The target was a cupin domain from Actinomycetota.

Target sequence: MTEILDLSRTYLHLNESGAEQLPVDDQFWERVISGALPLPGWLVAVFEFPEADDGEQGDSEMHPLGDEVHLCLSGAMSAVLEYDTGTKVIDFAAGEACQVPRGTWHRLVARQPSRIVSFTFGTGTEHRAAG

Starting nanobody, numbered sequentially rather than by an antibody scheme: EVQLVESGGGLVQPGGSLRLSCAASGRTEYIKAVGWFRQAPGQEREFVALIVITSGYTDYSDSAKGRFTISRDNAKNTVYLQMNSLKPEDTGVYFCAAAVFDPHPQIYWGQGTQVTVSS

All structures and changes in binding described here were computed, not measured.

## Candidate 1: positions 102 and 103

When D102->L and P103->Y were introduced together in CDR3, the prediction was tighter binding. D102 had only grazed target F47 and E61, whereas leucine packed against E61 and H127. Tyrosine kept the proline's contacts with target F47 and L108 and added E61. Removing a negative charge near E61 and filling more space could both have helped, though this candidate could not separate the two. Binder R27 lost its salt bridge to target D53, but the pair of edits still made this the current lead.

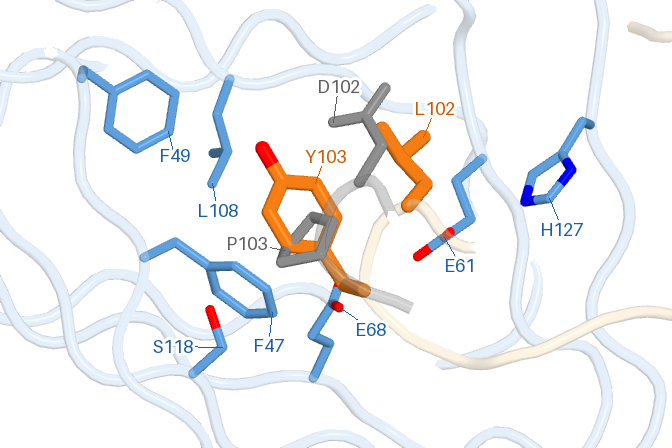
D102->L and P103->Y near target F47, E61, L108 and H127, with old side chains gray, new ones orange and target residues blue. Here and below, any dashes link polar atoms that lie close in one sampled model; the discussion ignores those that don't recur across predictions.

## Candidate 2: position 98

A98->V in CDR3 appeared to improve predicted binding. Both residues made only marginal contact with target I33, so direct packing did not explain the gain. Elsewhere, binder V100 gained contact with target H127, and binder Y30 and L102 with target G58 and D59, respectively. The branched valine may have adjusted how the loop sat. The edit joined the current lead.

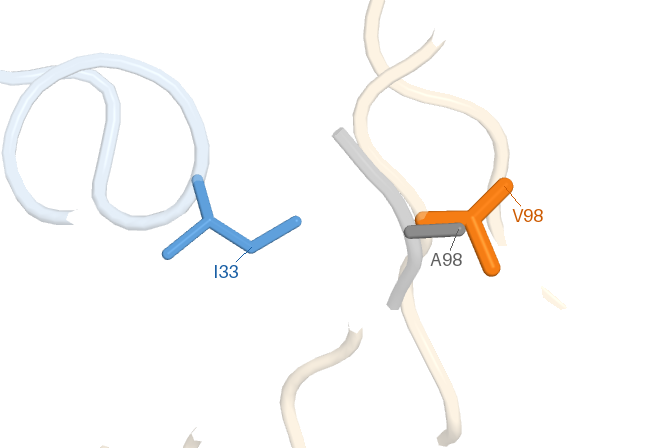
A98->V beside target I33.

## Candidate 3: position 103

With Y103->A, the computed affinity fell. In the current lead, the tyrosine lay against target F47, E61, E68, H70 and L108. Alanine kept the backbone hydrogen bond to E61 but none of that packing, suggesting that this pocket needed filling. Y103 stayed.

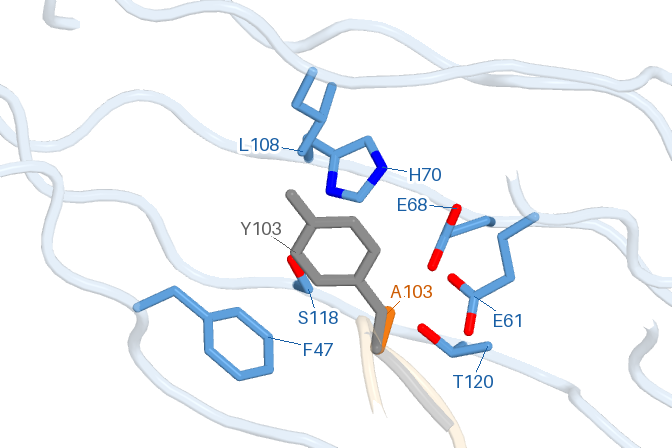
Y103->A among target F47, E61, E68, H70 and L108.

## Candidate 4: position 101

The edit modeled here was F101->H in CDR3, and it left binding about the same. Phenylalanine sat among target Y11, W29, L43 and F47. The smaller, polar histidine kept Y11 and W29 and hydrogen-bonded to Y11, but lost the other two, while binder H104 lost its bond to target G122. The new bond may have offset these losses. The current lead kept F101.

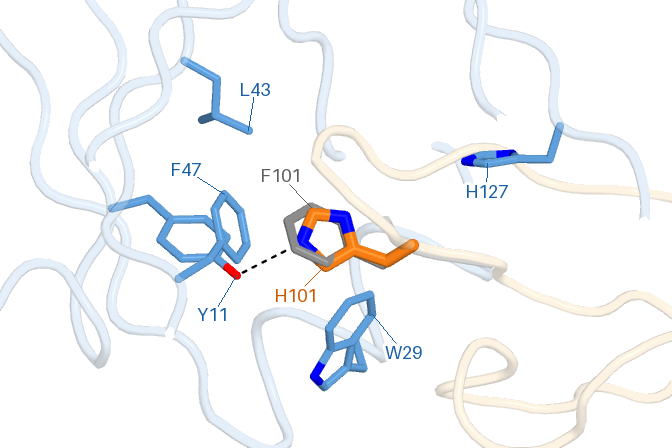
F101->H among target Y11, W29, L43 and F47.

## Candidate 5: position 52

Introducing V52->L in CDR2 gave looser predicted binding. Leucine retained the valine's contacts with target D26 and W29 and also reached E30. However, binder Y57 came away from target D26, and binder F37 from I33, which A33 and A99 now touched instead. The longer side chain may have displaced its neighbors along this target helix. The edit was dropped.

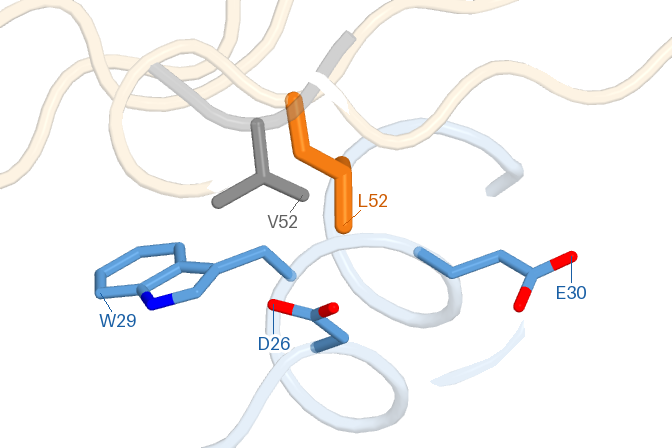
V52->L against target D26, W29 and E30.

## Candidate 6: position 30

Y30->I in CDR1 appeared to have no real effect on modeled binding. Tyrosine had rested on target G58 and D59. Isoleucine rested on D59 and H127, while binder L102 lost its own contact with H127. The aromatic ring therefore seemed dispensable, but the current lead was unchanged.

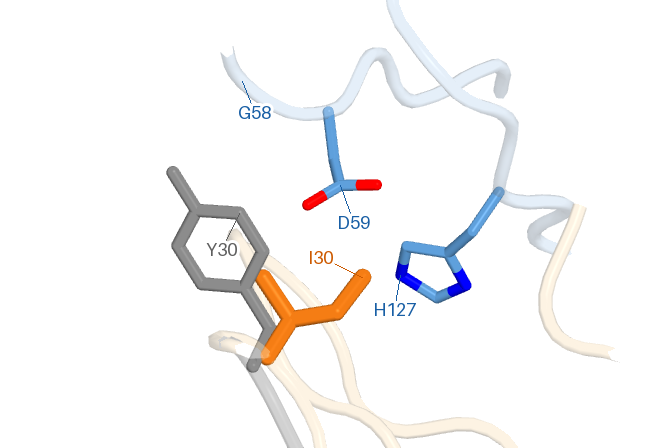
Y30->I near target G58, D59 and H127.

## Candidate 7: position 105

With P105->F in CDR3, the predicted affinity dropped. Proline fitted against target V32 and L39, while phenylalanine kept only V32. The whole binder shifted, pulling its Y30 off target G58 and D59 and its V100 off H127. The bulky ring may not have fitted, or the loop may have needed proline's rigidity. P105 was retained.

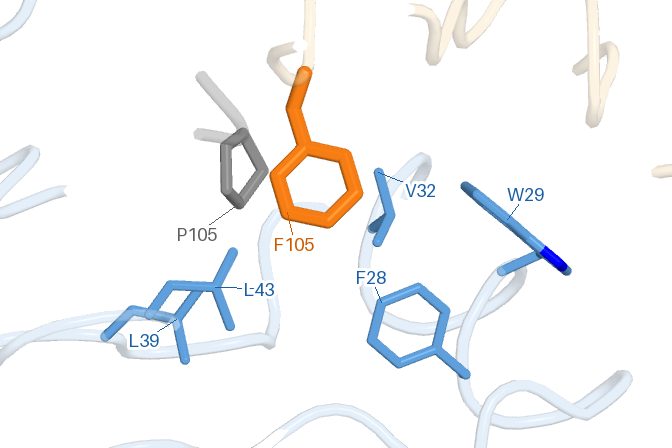
P105->F near target W29, V32, L39 and L43.

## Candidate 8: position 52

Modeling V52->I left binding essentially unaffected. Isoleucine kept the contact with target W29 but lost D26, and binder Y103 lost target E68. Like valine and unlike leucine, isoleucine branches next to the backbone, which may explain why it was tolerated. Valine remained in the current lead.

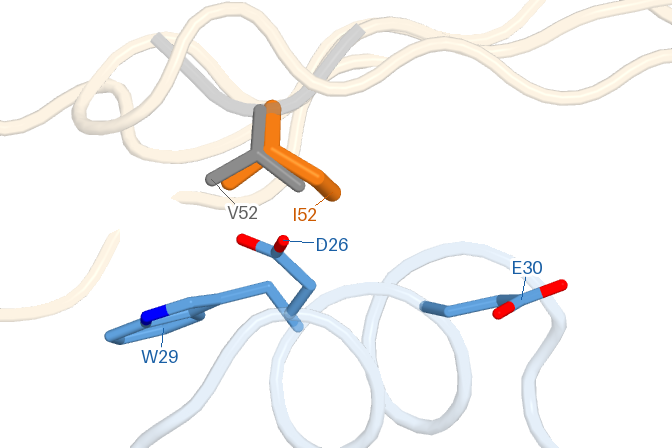
V52->I beside target D26, W29 and E30.

## Candidate 9: position 57

When Y57->I was introduced in CDR2, binding was predicted to loosen. Both side chains touched target D26, so that contact alone did not account for the result. Farther away, binder Y30 left target G58 and D59, and packing on target I33 was rearranged. The flat ring may have helped seat the binder. The edit was not kept.

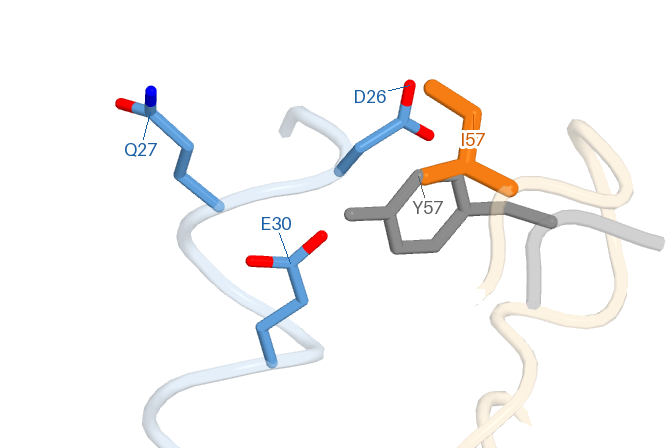
Y57->I near target D26, Q27 and E30.

## Candidate 10: position 104

H104->G in CDR3 appeared to impair predicted binding severely. Histidine had packed against target L39, L43, T120, G122 and T125, with hydrogen bonds from its side chain to the G122 backbone and from its backbone to E61. Glycine merely brushed target F47, and binder V100, L102 and Y103 each lost a contact too. The histidine probably anchored the loop, and glycine's flexibility may have compounded its loss. H104 stayed.

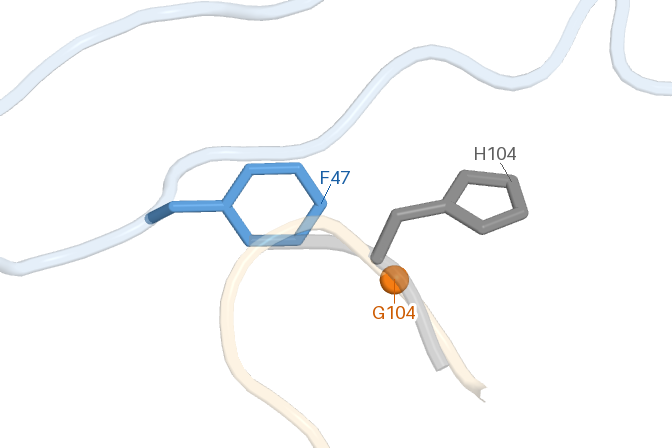
H104->G near target F47, with the old binder laid onto the new pose.

## Candidate 11: positions 35 and 52

With G35->N in CDR1 and V52->M in CDR2, the computed affinity fell sharply. No reliable binding arrangement emerged, so new contacts could not be read. Previously, G35 had lain just within reach of target I33, and V52 against D26 and W29. Either larger side chain might have crowded the helix, but neither edit was tested alone. Both were discarded.

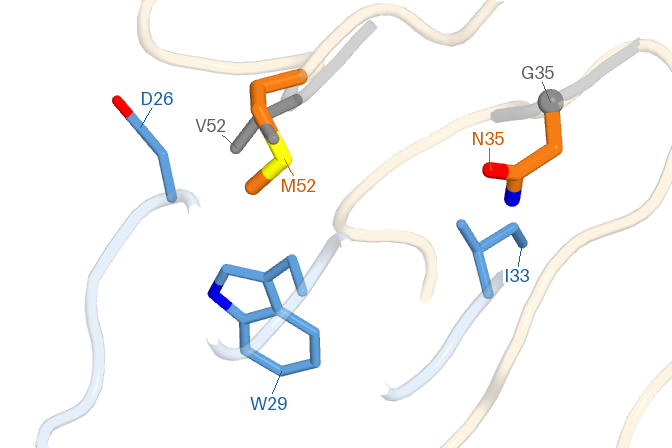
G35->N and V52->M near target D26, W29 and I33, with the variant laid onto the earlier design's pose.

## Candidate 12: position 103

The edit modeled in this case was Y103->L, and it appeared to weaken binding. Leucine preserved the packing on target F47, E61 and L108 and the backbone bond to E61, but missed E68 and H70. Together with the alanine result, this suggested that the pocket favored tyrosine's reach toward those polar residues over a simple hydrophobic filler. The current lead kept Y103.

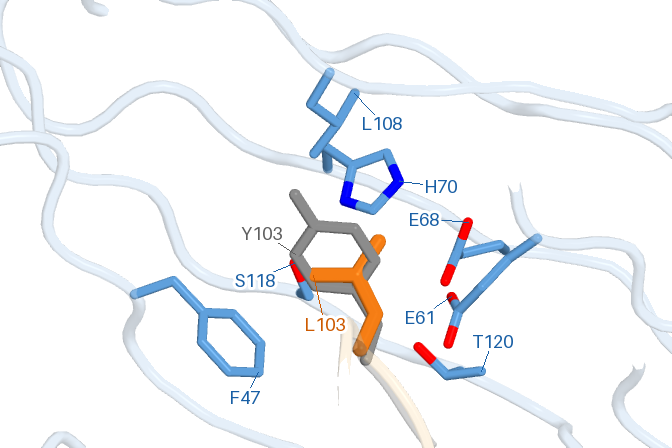
Y103->L among target F47, E61, E68, H70 and L108.

## Candidate 13: position 30

Introducing Y30->G gave tighter predicted binding. The tyrosine's packing on target G58 and D59 disappeared, but the backbones of binder G30 and E29 both formed hydrogen bonds to target D59. Binder V2 also gained contact with target H127. Glycine probably let CDR1 bend or approach in a way that neither tyrosine nor isoleucine allowed. This candidate became the current lead.

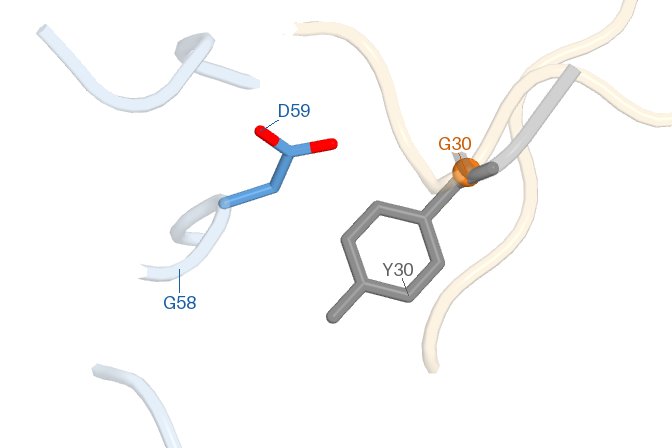
Y30->G beside target G58 and D59.

## Candidate 14: position 59

D59->E in the binder's CDR2 appeared to make no difference to computed binding. The aspartate had sat close to the like charge of target E30, and glutamate made only glancing contact with it. Since both residues are acidic, this did not test whether removing the charge would help. The edit was left out.

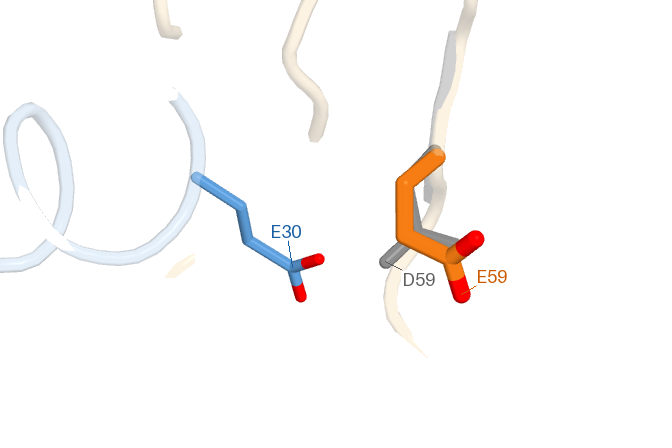
Binder D59->E near target E30.

## Candidate 15: position 29

With E29->R in CDR1, the predicted affinity stayed about where it was. Both residues hydrogen-bonded to target D59 through their backbone, and arginine formed no salt bridge despite the acidic surroundings. The side chain's charge seemed to matter little here, and E29 remained.

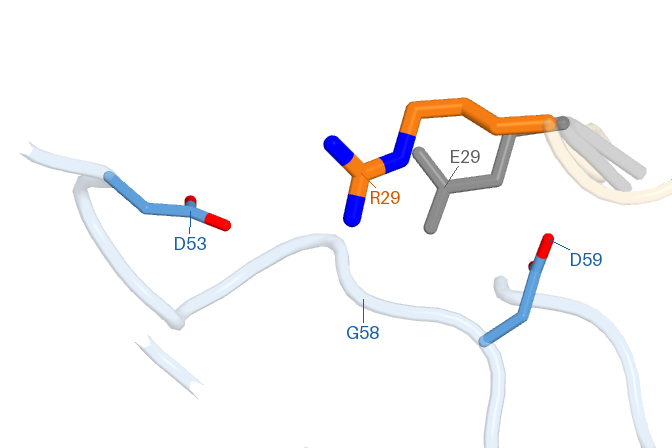
E29->R near target D53, G58 and D59.

## Candidate 16: position 55

S55->E in CDR2 was modeled, and it appeared to impair binding greatly. Serine had hydrogen-bonded to target D26, whereas glutamate placed a negative charge beside it. The backbone bonds from binder E29 and G30 to target D59 also vanished, as did the contact between binder V2 and target H127. Repulsion at D26 may thus have disturbed distant parts of the interface. The current lead kept S55.

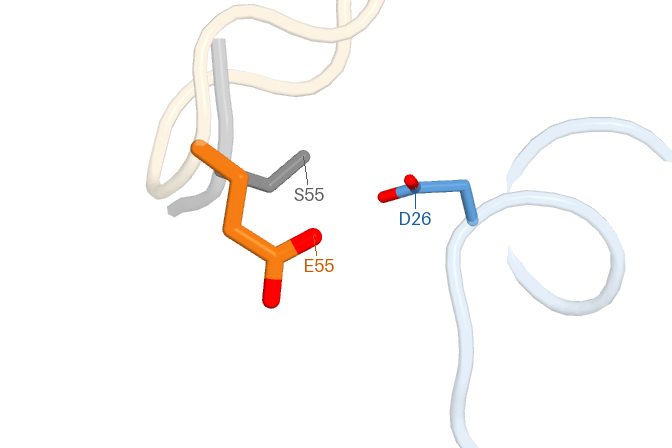
S55->E beside target D26.

## The final design and what the target favored

Candidate 13 was the best overall, carrying Y30->G, A98->V, D102->L and P103->Y. Its predicted binding was far better than that of the starting nanobody, and its interface was modeled with confidence.

Final sequence: EVQLVESGGGLVQPGGSLRLSCAASGRTEGIKAVGWFRQAPGQEREFVALIVITSGYTDYSDSAKGRFTISRDNAKNTVYLQMNSLKPEDTGVYFCAVAVFLYHPQIYWGQGTQVTVSS

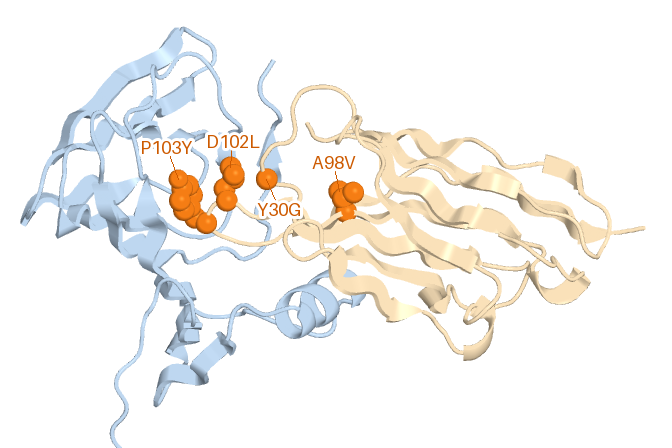
The whole final complex, with the target pale blue, the binder pale orange and the side chains that differ from the start as orange spheres.

The predictions placed the core of the interface in CDR3. They favored histidine at 104, packed and hydrogen-bonded near target T120 and G122, tyrosine at 103, reaching from target F47 and L108 to E68 and H70, and compact proline at 105 against target V32 and L39. Position 101 accepted either phenylalanine or histidine beside target Y11 and W29. Valine was preferred to alanine at 98, probably indirectly. Leucine at 102 belonged to the best design, but its contribution was never isolated.

Along the target helix bearing D26 and W29, the predictions favored valine or isoleucine at binder position 52, a small hydrogen-bonding serine at 55 and tyrosine at 57. In CDR1, they favored glycine at 30, with the backbone bonding to target D59, and were indifferent to the charge at 29.

The predictions argued most strongly against removing the H104 side chain, placing an acid beside target D26, and enlarging positions 35 and 52 together. They also disfavored shrinking Y103, putting a bulky ring at 105, and using leucine at 52 or isoleucine at 57.